The binder covers a largely helical surface of the target, where hydrophobic side chains lie among charged ones such as arginine and lysine. The target is a transposase IS110-like N-terminal domain-containing protein from Bacillota, and the binder is a three-helix minibinder of 77 residues.

Target sequence: MNYTQNQKISQITPSTLIVGIDVAKEKHVARFQDDRGLEFGKRLIFENRIHGFQTLLDWVNHIQKENHKDHVIFGMEPTGHYWLNLAYFLKAKGYDVVLVNPMHVKKSKELDDNSPTKNDIKDARVIAQLMKDGRYSVPNLLEGVYAELREGVKLRDQLIKQLMIIEGRIENVIQRFFPEFFDVFGDWKGKAAFHTLRMIFKS

Starting design: SADEEIKEVQNDLEDAIDDIEETGINPIENLIAALQDSIERLLAIEDEIADSDDPGVQLLTIMSIVTFQNFLDWLQS

Computed backbone of the complex, before any changes:
Amino acid sequence: MNYTQNQKISQITPSTLIVGIDVAKEKHVARFQDDRGLEFGKRLIFENRIHGFQTLLDWVNHIQKENHKDHVIFGMEPTGHYWLNLAYFLKAKGYDVVLVNPMHVKKSKELDDNSPTKNDIKDARVIAQLMKDGRYSVPNLLEGVYAELREGVKLRDQLIKQLMIIEGRIENVIQRFFPEFFDVFGDWKGKAAFHTLRMIFKS
Amino acid sequence: SADEEIKEVQNDLEDAIDDIEETGINPIENLIAALQDSIERLLAIEDEIADSDDPGVQLLTIMSIVTFQNFLDWLQS
Repeated sequence: MNYTQNQKISQITPSTLIVGIDVAKEKHVARFQDDRGLEFGKRLIFENRIHGFQTLLDWVNHIQKENHKDHVIFGMEPTGHYWLNLAYFLKAKGYDVVLVNPMHVKKSKELDDNSPTKNDIKDARVIAQLMKDGRYSVPNLLEGVYAELREGVKLRDQLIKQLMIIEGRIENVIQRFFPEFFDVFGDWKGKAAFHTLRMIFKS
Repeated sequence: SADEEIKEVQNDLEDAIDDIEETGINPIENLIAALQDSIERLLAIEDEIADSDDPGVQLLTIMSIVTFQNFLDWLQS
């Protein structure tokens, strides 16, 4: 048993809300559990857009308050590219996000169901169980987002240019009112604009 | 179109930022108002492209909205 898996298991405490998310193109499904696997409420179905993500967080906050959970961890299977929308949103809002290996999900479902169910089963409950077992990884989400925007997506040049210009203008405002912040960063023009904004929001 | 609406949002935000940089008068309040307007317009764009087959456009739109929301939250804290 390696030290890293023991650390991952130890992050799950009685005060942890575990959220397993079955990702799809248009809608996601979430299930909510404690460290023992006790489920809170019914599954939540929410849209793959900002409105749906805000609904998820409202639901999470309600469960946290009613059940005295002071820590939340979200887990999902990174198949395709539709998980990036939600993962980015959650990470940018300051939540812990982890990925479970699709191979482990498939194997866990076969063992649990006693049936060799073909692949259509993405069960948020199985994902939550793998998270409790420490069978997850922490994504390099900034690298994944950058790669998706650059390589595998039909991107519109104007949207990319507008985002970069807006981020640059925000940094100019920060330079005017918080100039000492930029003494820490060297060349922010290369690839660090998104990372820079994240750092500023934390300070 | 979505491209035209985003360009209008960018132009208006750039104008507001230019005013703040040149005058310095009420800079946080003016930036808050410009960010709130930009977020509202970007949310309308997200609705327009919600069923798009272009995942990168969807992701870029979501990234823009969340970035502005987080900056707005920081300014108002």

All structures and binding outcomes here are computed, not measured. Each mutant makes one edit to the running best, initially the starting design, and is compared with it. An edit is carried forward only where stated.

How does binding shift, if at all, with the P27L mutant of this binder?

Prediction: It shifts sharply downward. P27, in binder helix 2, rests against target F177, and with leucine there is no reliable bound arrangement. Leucine is also nonpolar, so proline's compact shape or rigid backbone may be what matters.

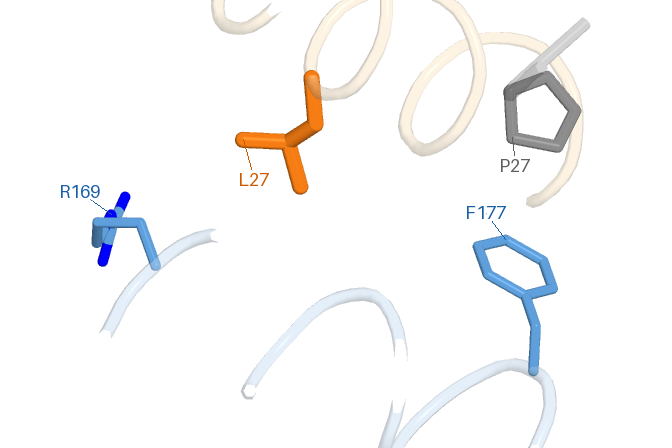
P27L near target R169 and F177, with the old side chain gray, the new one orange and target residues blue. These views use one predicted model apiece and draw its polar contacts as dashes; the text goes by what most predictions agree on, which may be fewer bonds.

So if I introduce I62V, does binding go down?

Prediction: No, it goes up, and this mutant becomes the running best. In helix 3, valine keeps isoleucine's contacts with target I50 and N85. Binder L59 now also reaches target N85, and binder W74 reaches target V184. Trimming one carbon may let the helix settle more comfortably.

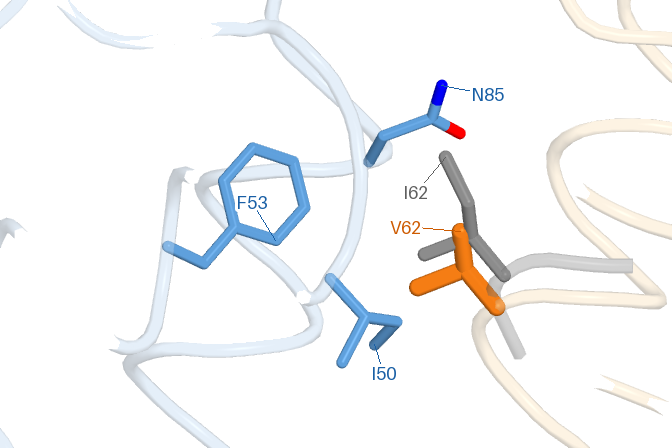
I62V beside target I50, F53 and N85.

Can I order L59F without worrying about losing binding?

Prediction: No, binding likely drops a long way. In helix 3, L59 touches target L84, N85, V145, E148 and L149. Phenylalanine trades the last two for target Y88, while binder D51 comes near the like-charged target E26. The larger ring probably nudges the binder out of its fit.

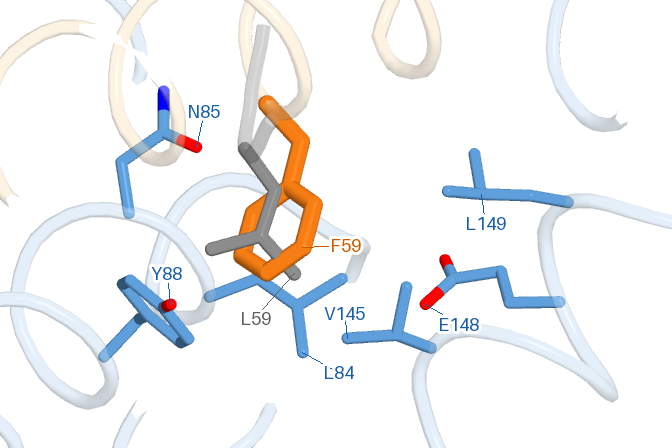
L59F among target L84, N85, Y88, V145, E148 and L149.

Could you kindly tell me whether D47W improves affinity for the target?

Prediction: No, affinity drops steeply. D47 in helix 2 forms a salt bridge with target R49, and the tryptophan mutant cannot be placed with confidence. A bulky neutral ring seems a poor substitute for that charge pair.

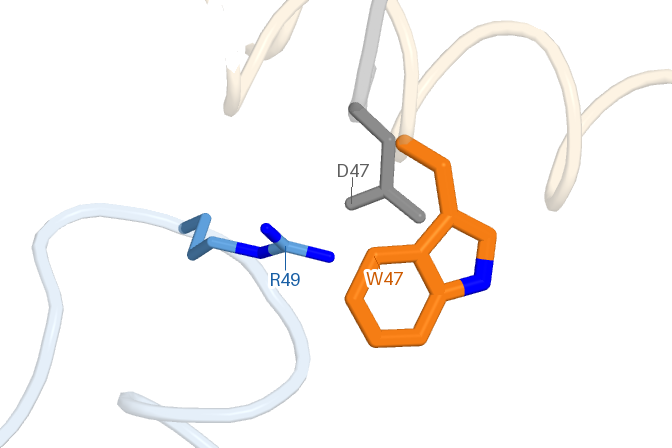
D47W with target R49.

Would you be able to tell me whether V66N damages the interface?

Prediction: Yes, binding likely suffers badly. V66 in helix 3 lies against target F89, whereas asparagine leaves the docking uncertain. Its amide would probably give up water without finding good hydrogen-bond partners on that aromatic surface.

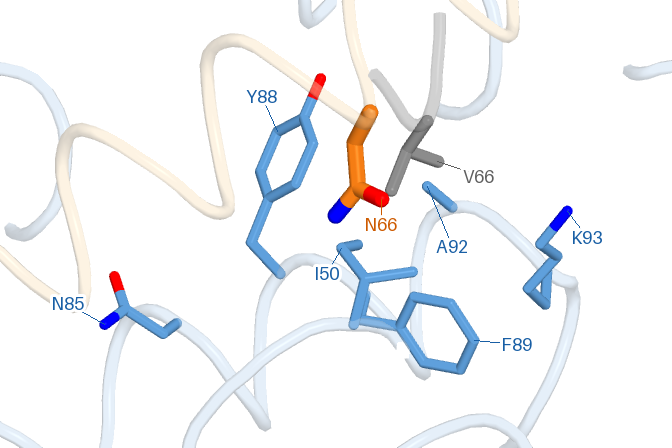
V66N amid target I50, N85, Y88, F89, A92 and K93.

True or false: the Q58L mutant binds less tightly than the running best does.

Prediction: True, it binds far less tightly. Q58 in helix 3 only grazes target N85, yet the leucine mutant yields no convincing complex. So light a contact does not explain the loss.

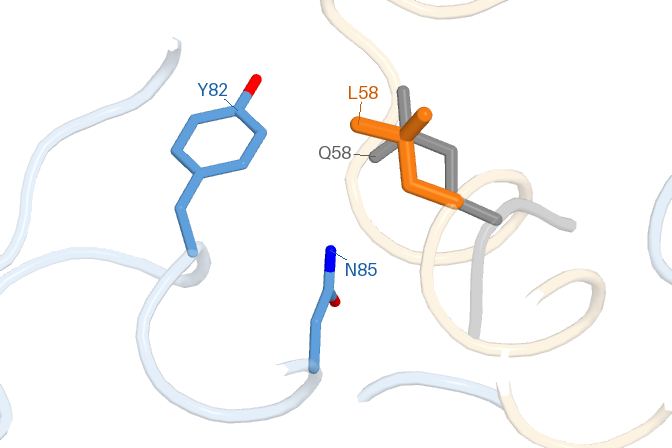
Q58L near target Y82 and N85.

Which way does binding shift, if at all, with D18E?

Prediction: It stays about level, and the running best is unchanged. D18 in helix 1 makes a salt bridge to target R169, while the longer glutamate finds no lasting partner. Other contacts come and go, which may offset the loss, or this bridge may simply contribute little.

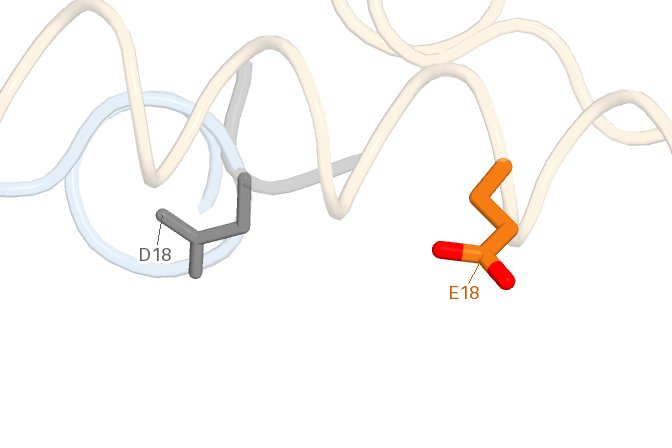
D18E, with no target residue close enough to be drawn.

If I put in T67I, does binding go down?

Prediction: Yes, it drops heavily. T67 in helix 3 sits against target F194, and with isoleucine the binder has no dependable placement. Despite the nonpolar neighbour, the site may need threonine's smaller size or its hydroxyl.

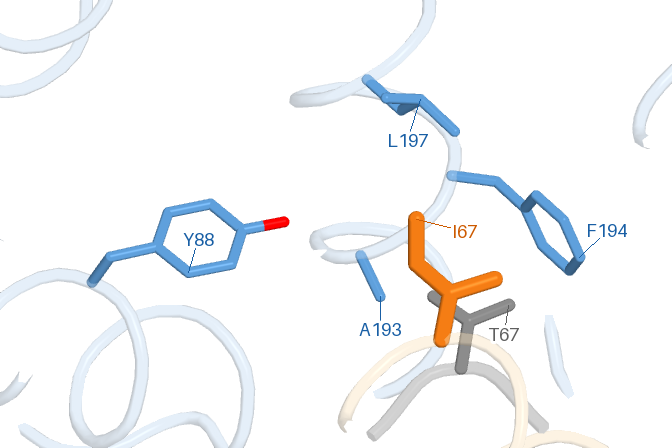
T67I beside target Y88, A193, F194 and L197.

Can I order V66Q and expect to keep binding?

Prediction: No, binding likely falls severely. Valine's contact with target F89 gives way to an unresolved complex. Glutamine is longer than asparagine but fares similarly, suggesting that this spot disfavors polar amides at either length.

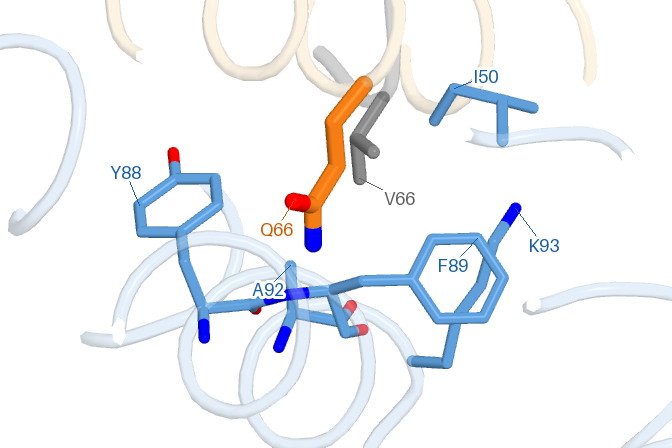
V66Q amid target I50, Y88, F89, A92 and K93.

I'd be obliged to know: does Q69A improve affinity?

Prediction: No, affinity drops greatly. Q69 in helix 3 hydrogen-bonds to target K93. Alanine's methyl group cannot make that bond, which may be why no trustworthy complex emerges.

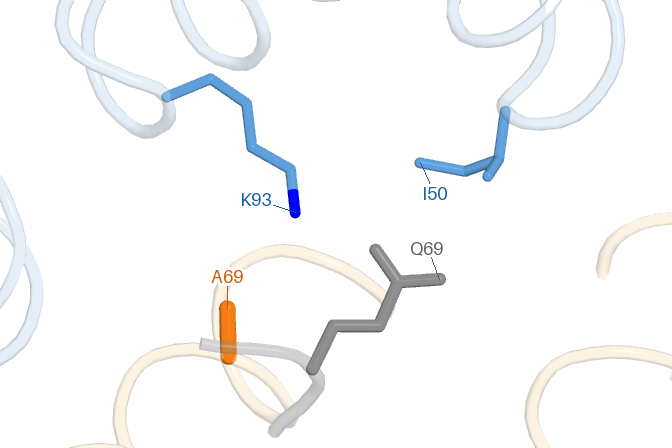
Q69A with target I50 and K93.

Can you tell me whether V62N harms the interface?

Prediction: Yes, binding likely suffers a great deal. V62 nestles against target I50 and N85, but the asparagine mutant has no well-defined position on the target. As the two side chains are close in size, the likely problem is polarity or the loss of valine's branched shape.

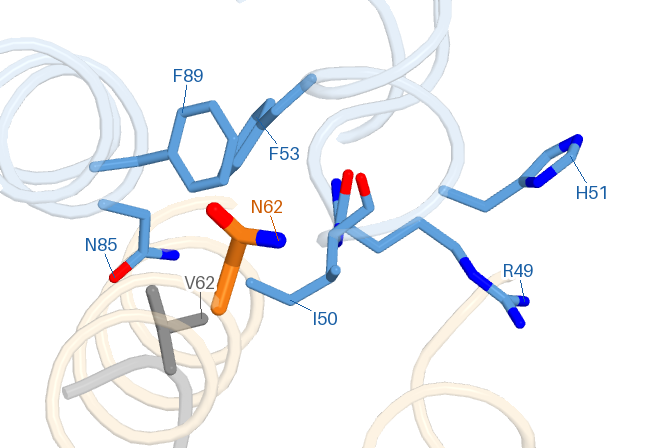
V62N among target R49, I50, H51, F53, N85 and F89.

True or false: Q69E leaves the binder holding the target less tightly than the running best.

Prediction: True, much less tightly. Glutamate might seem able to turn the hydrogen bond with target K93 into a salt bridge, yet the docking becomes unreliable. Taken with Q69A, this suggests a need for the neutral amide, though the contacts do not show why.

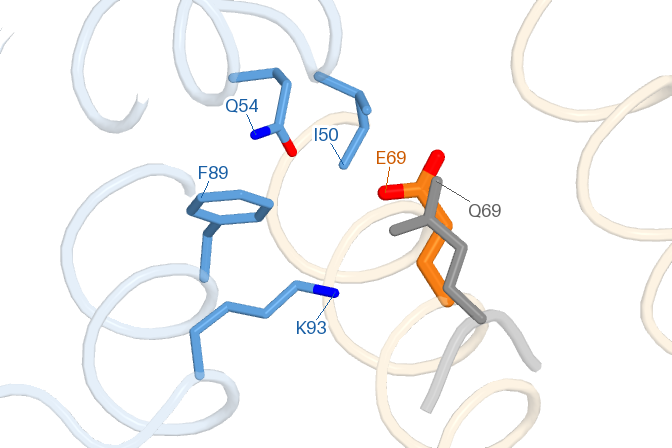
Q69E near target I50, Q54, F89 and K93.

Could you tell me how binding shifts, if at all, with F71I?

Prediction: It shifts far downward. F71 in helix 3 fits among target I170, I174, F178 and F181, while isoleucine gives no credible bound structure. A shorter, branched side chain probably cannot fill this hydrophobic patch.

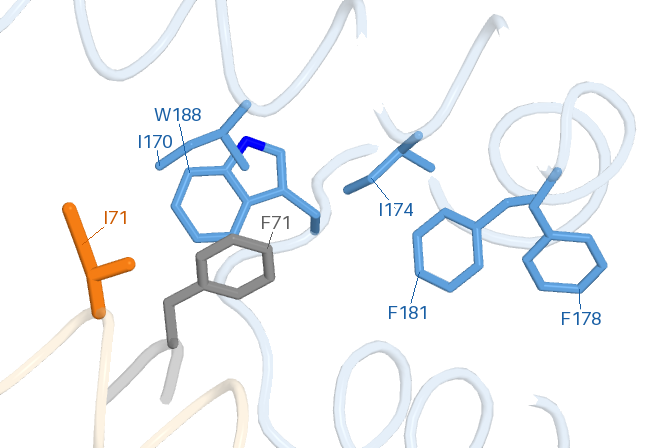
F71I among target I170, I174, F178, F181 and W188.

So does binding go down if I introduce L31E?

Prediction: Yes, it plunges. L31 in helix 2 merely brushes target F178, and with glutamate the binder's placement is in doubt. That contact explains little, but a charge here could disturb the binder's own packing or sit poorly near the nonpolar target surface.

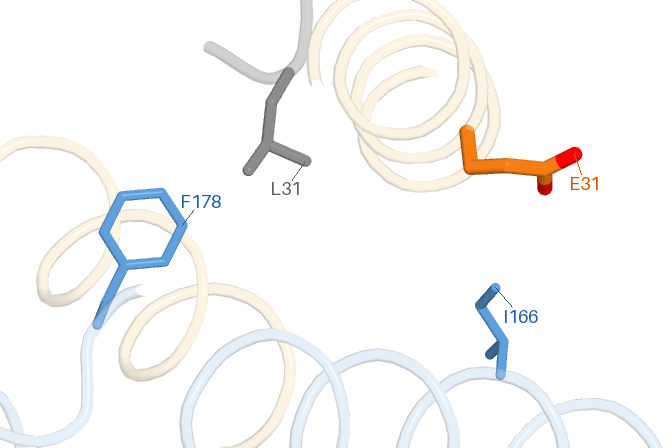
L31E near target I166 and F178.

Can I order F71L with no fear of losing binding?

Prediction: No, binding likely drops by a wide margin. Where phenylalanine sat snugly, leucine only skims target I170, I174, F181 and F185. Binder I6 and K7 lose contacts too. As with isoleucine, hydrophobicity without the ring's breadth appears insufficient.

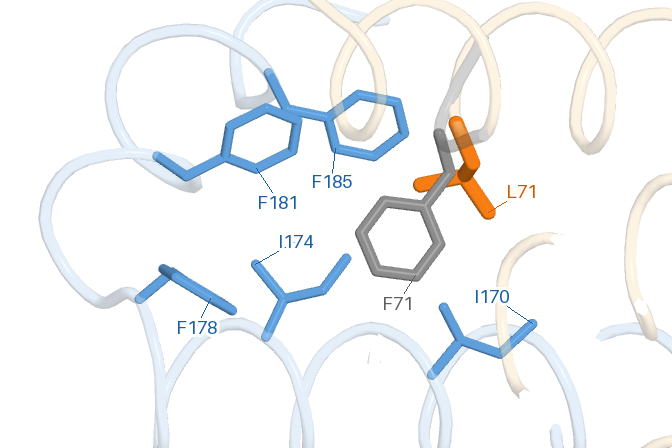
F71L among target I170, I174, F178, F181 and F185.

Would you be so kind as to say whether L75Y improves affinity?

Prediction: No, affinity drops sharply. L75, near the end of helix 3, leans on target F178, and tyrosine leaves the complex poorly defined. Its rigid ring and polar tip may be hard to accommodate there.

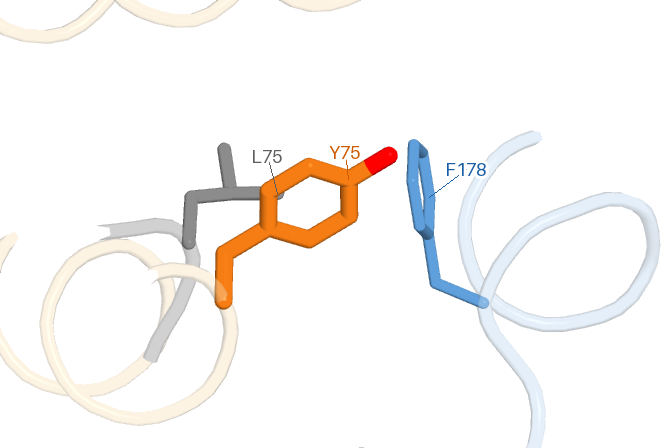
L75Y with target F178.

Would you be able to say whether P55S damages the interface?

Prediction: No, it likely benefits binding, and the edit joins I62V in the running best. At the start of helix 3, proline touches target H81 and E148. Serine stays against the histidine and hydrogen-bonds to the glutamate, a plausible source of the gain. Helix 1 contacts also rearrange, with binder Q10 now bonding to the backbone of target L159.

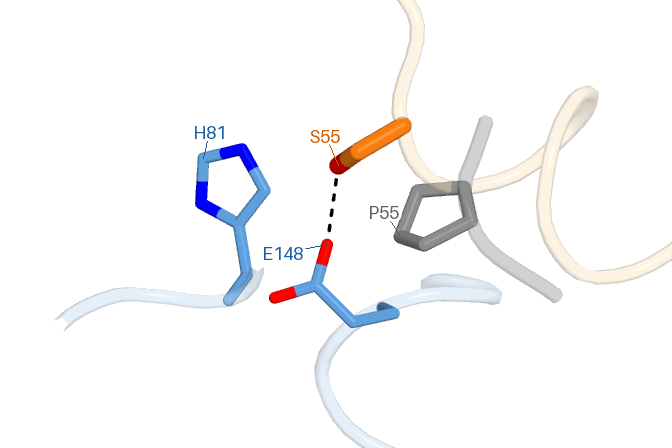
P55S beside target H81 and E148.

True or false: the W74I mutant binds less tightly than the running best does.

Prediction: False; it binds more tightly, and the edit is kept. W74 in helix 3 lies against target F181, F182, K191 and F194, whereas isoleucine makes only glancing contact with target F181, A192 and A193. Binder E14 gains a contact with target Q162 as binder N11 loses its hydrogen bond there. The contacts do not explain the gain, though less bulk may help neighbouring residues settle.

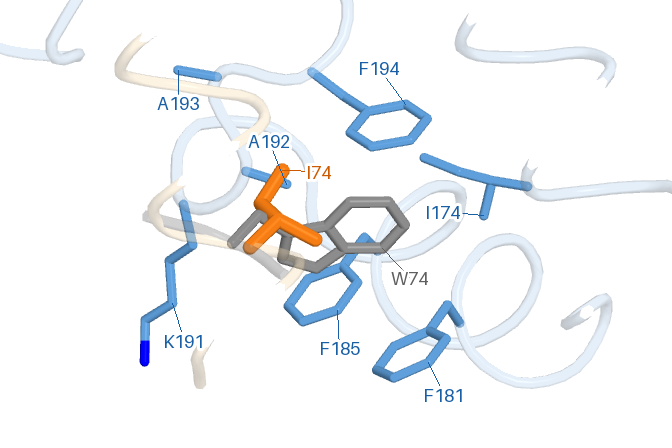
W74I near target I174, F181, F185, K191, A192, A193 and F194.

The best design overall is I62V/P55S/W74I. It is predicted to bind far better than the starting design, with a confidently modelled interface.

Final sequence: SADEEIKEVQNDLEDAIDDIEETGINPIENLIAALQDSIERLLAIEDEIADSDDSGVQLLTVMSIVTFQNFLDILQS

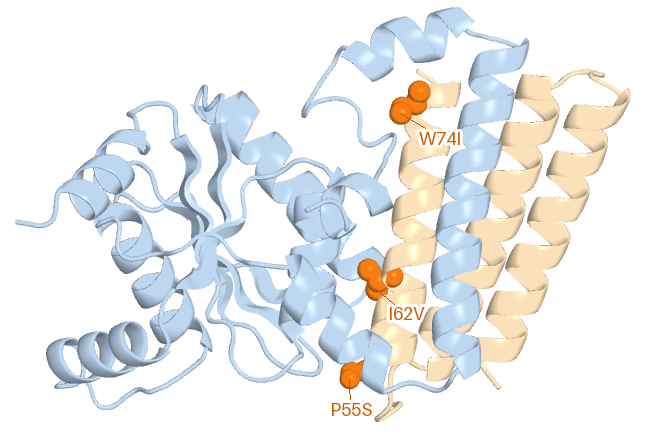
The whole final complex, with the target pale blue, the binder pale orange and the I62V/P55S/W74I side chains as orange spheres.

What does this target want from a binder?

The predictions favor an interface carried by helix 3, with nonpolar side chains of closely matched size. That means leucine at binder position 59 against target V145 and L149, valine at 62 against target I50 and N85, valine at 66 against target F89, and phenylalanine at 71 against target I170 and I174. Bigger is not reliably better: isoleucine outranks tryptophan at binder position 74.

They also favor particular polar pairs: binder S55 with target E148, binder Q69 with target K93, and binder D47 with target R49. Binder position 18 accepts either acidic residue.

In the binder, the predictions argue against polar amides at 62 and 66, glutamate at 31 or 69, alanine at 69, aromatic rings at 47, 59 and 75, and smaller aliphatic side chains at 71. They likewise favor keeping P27, Q58 and T67 over the more hydrophobic replacements tried there.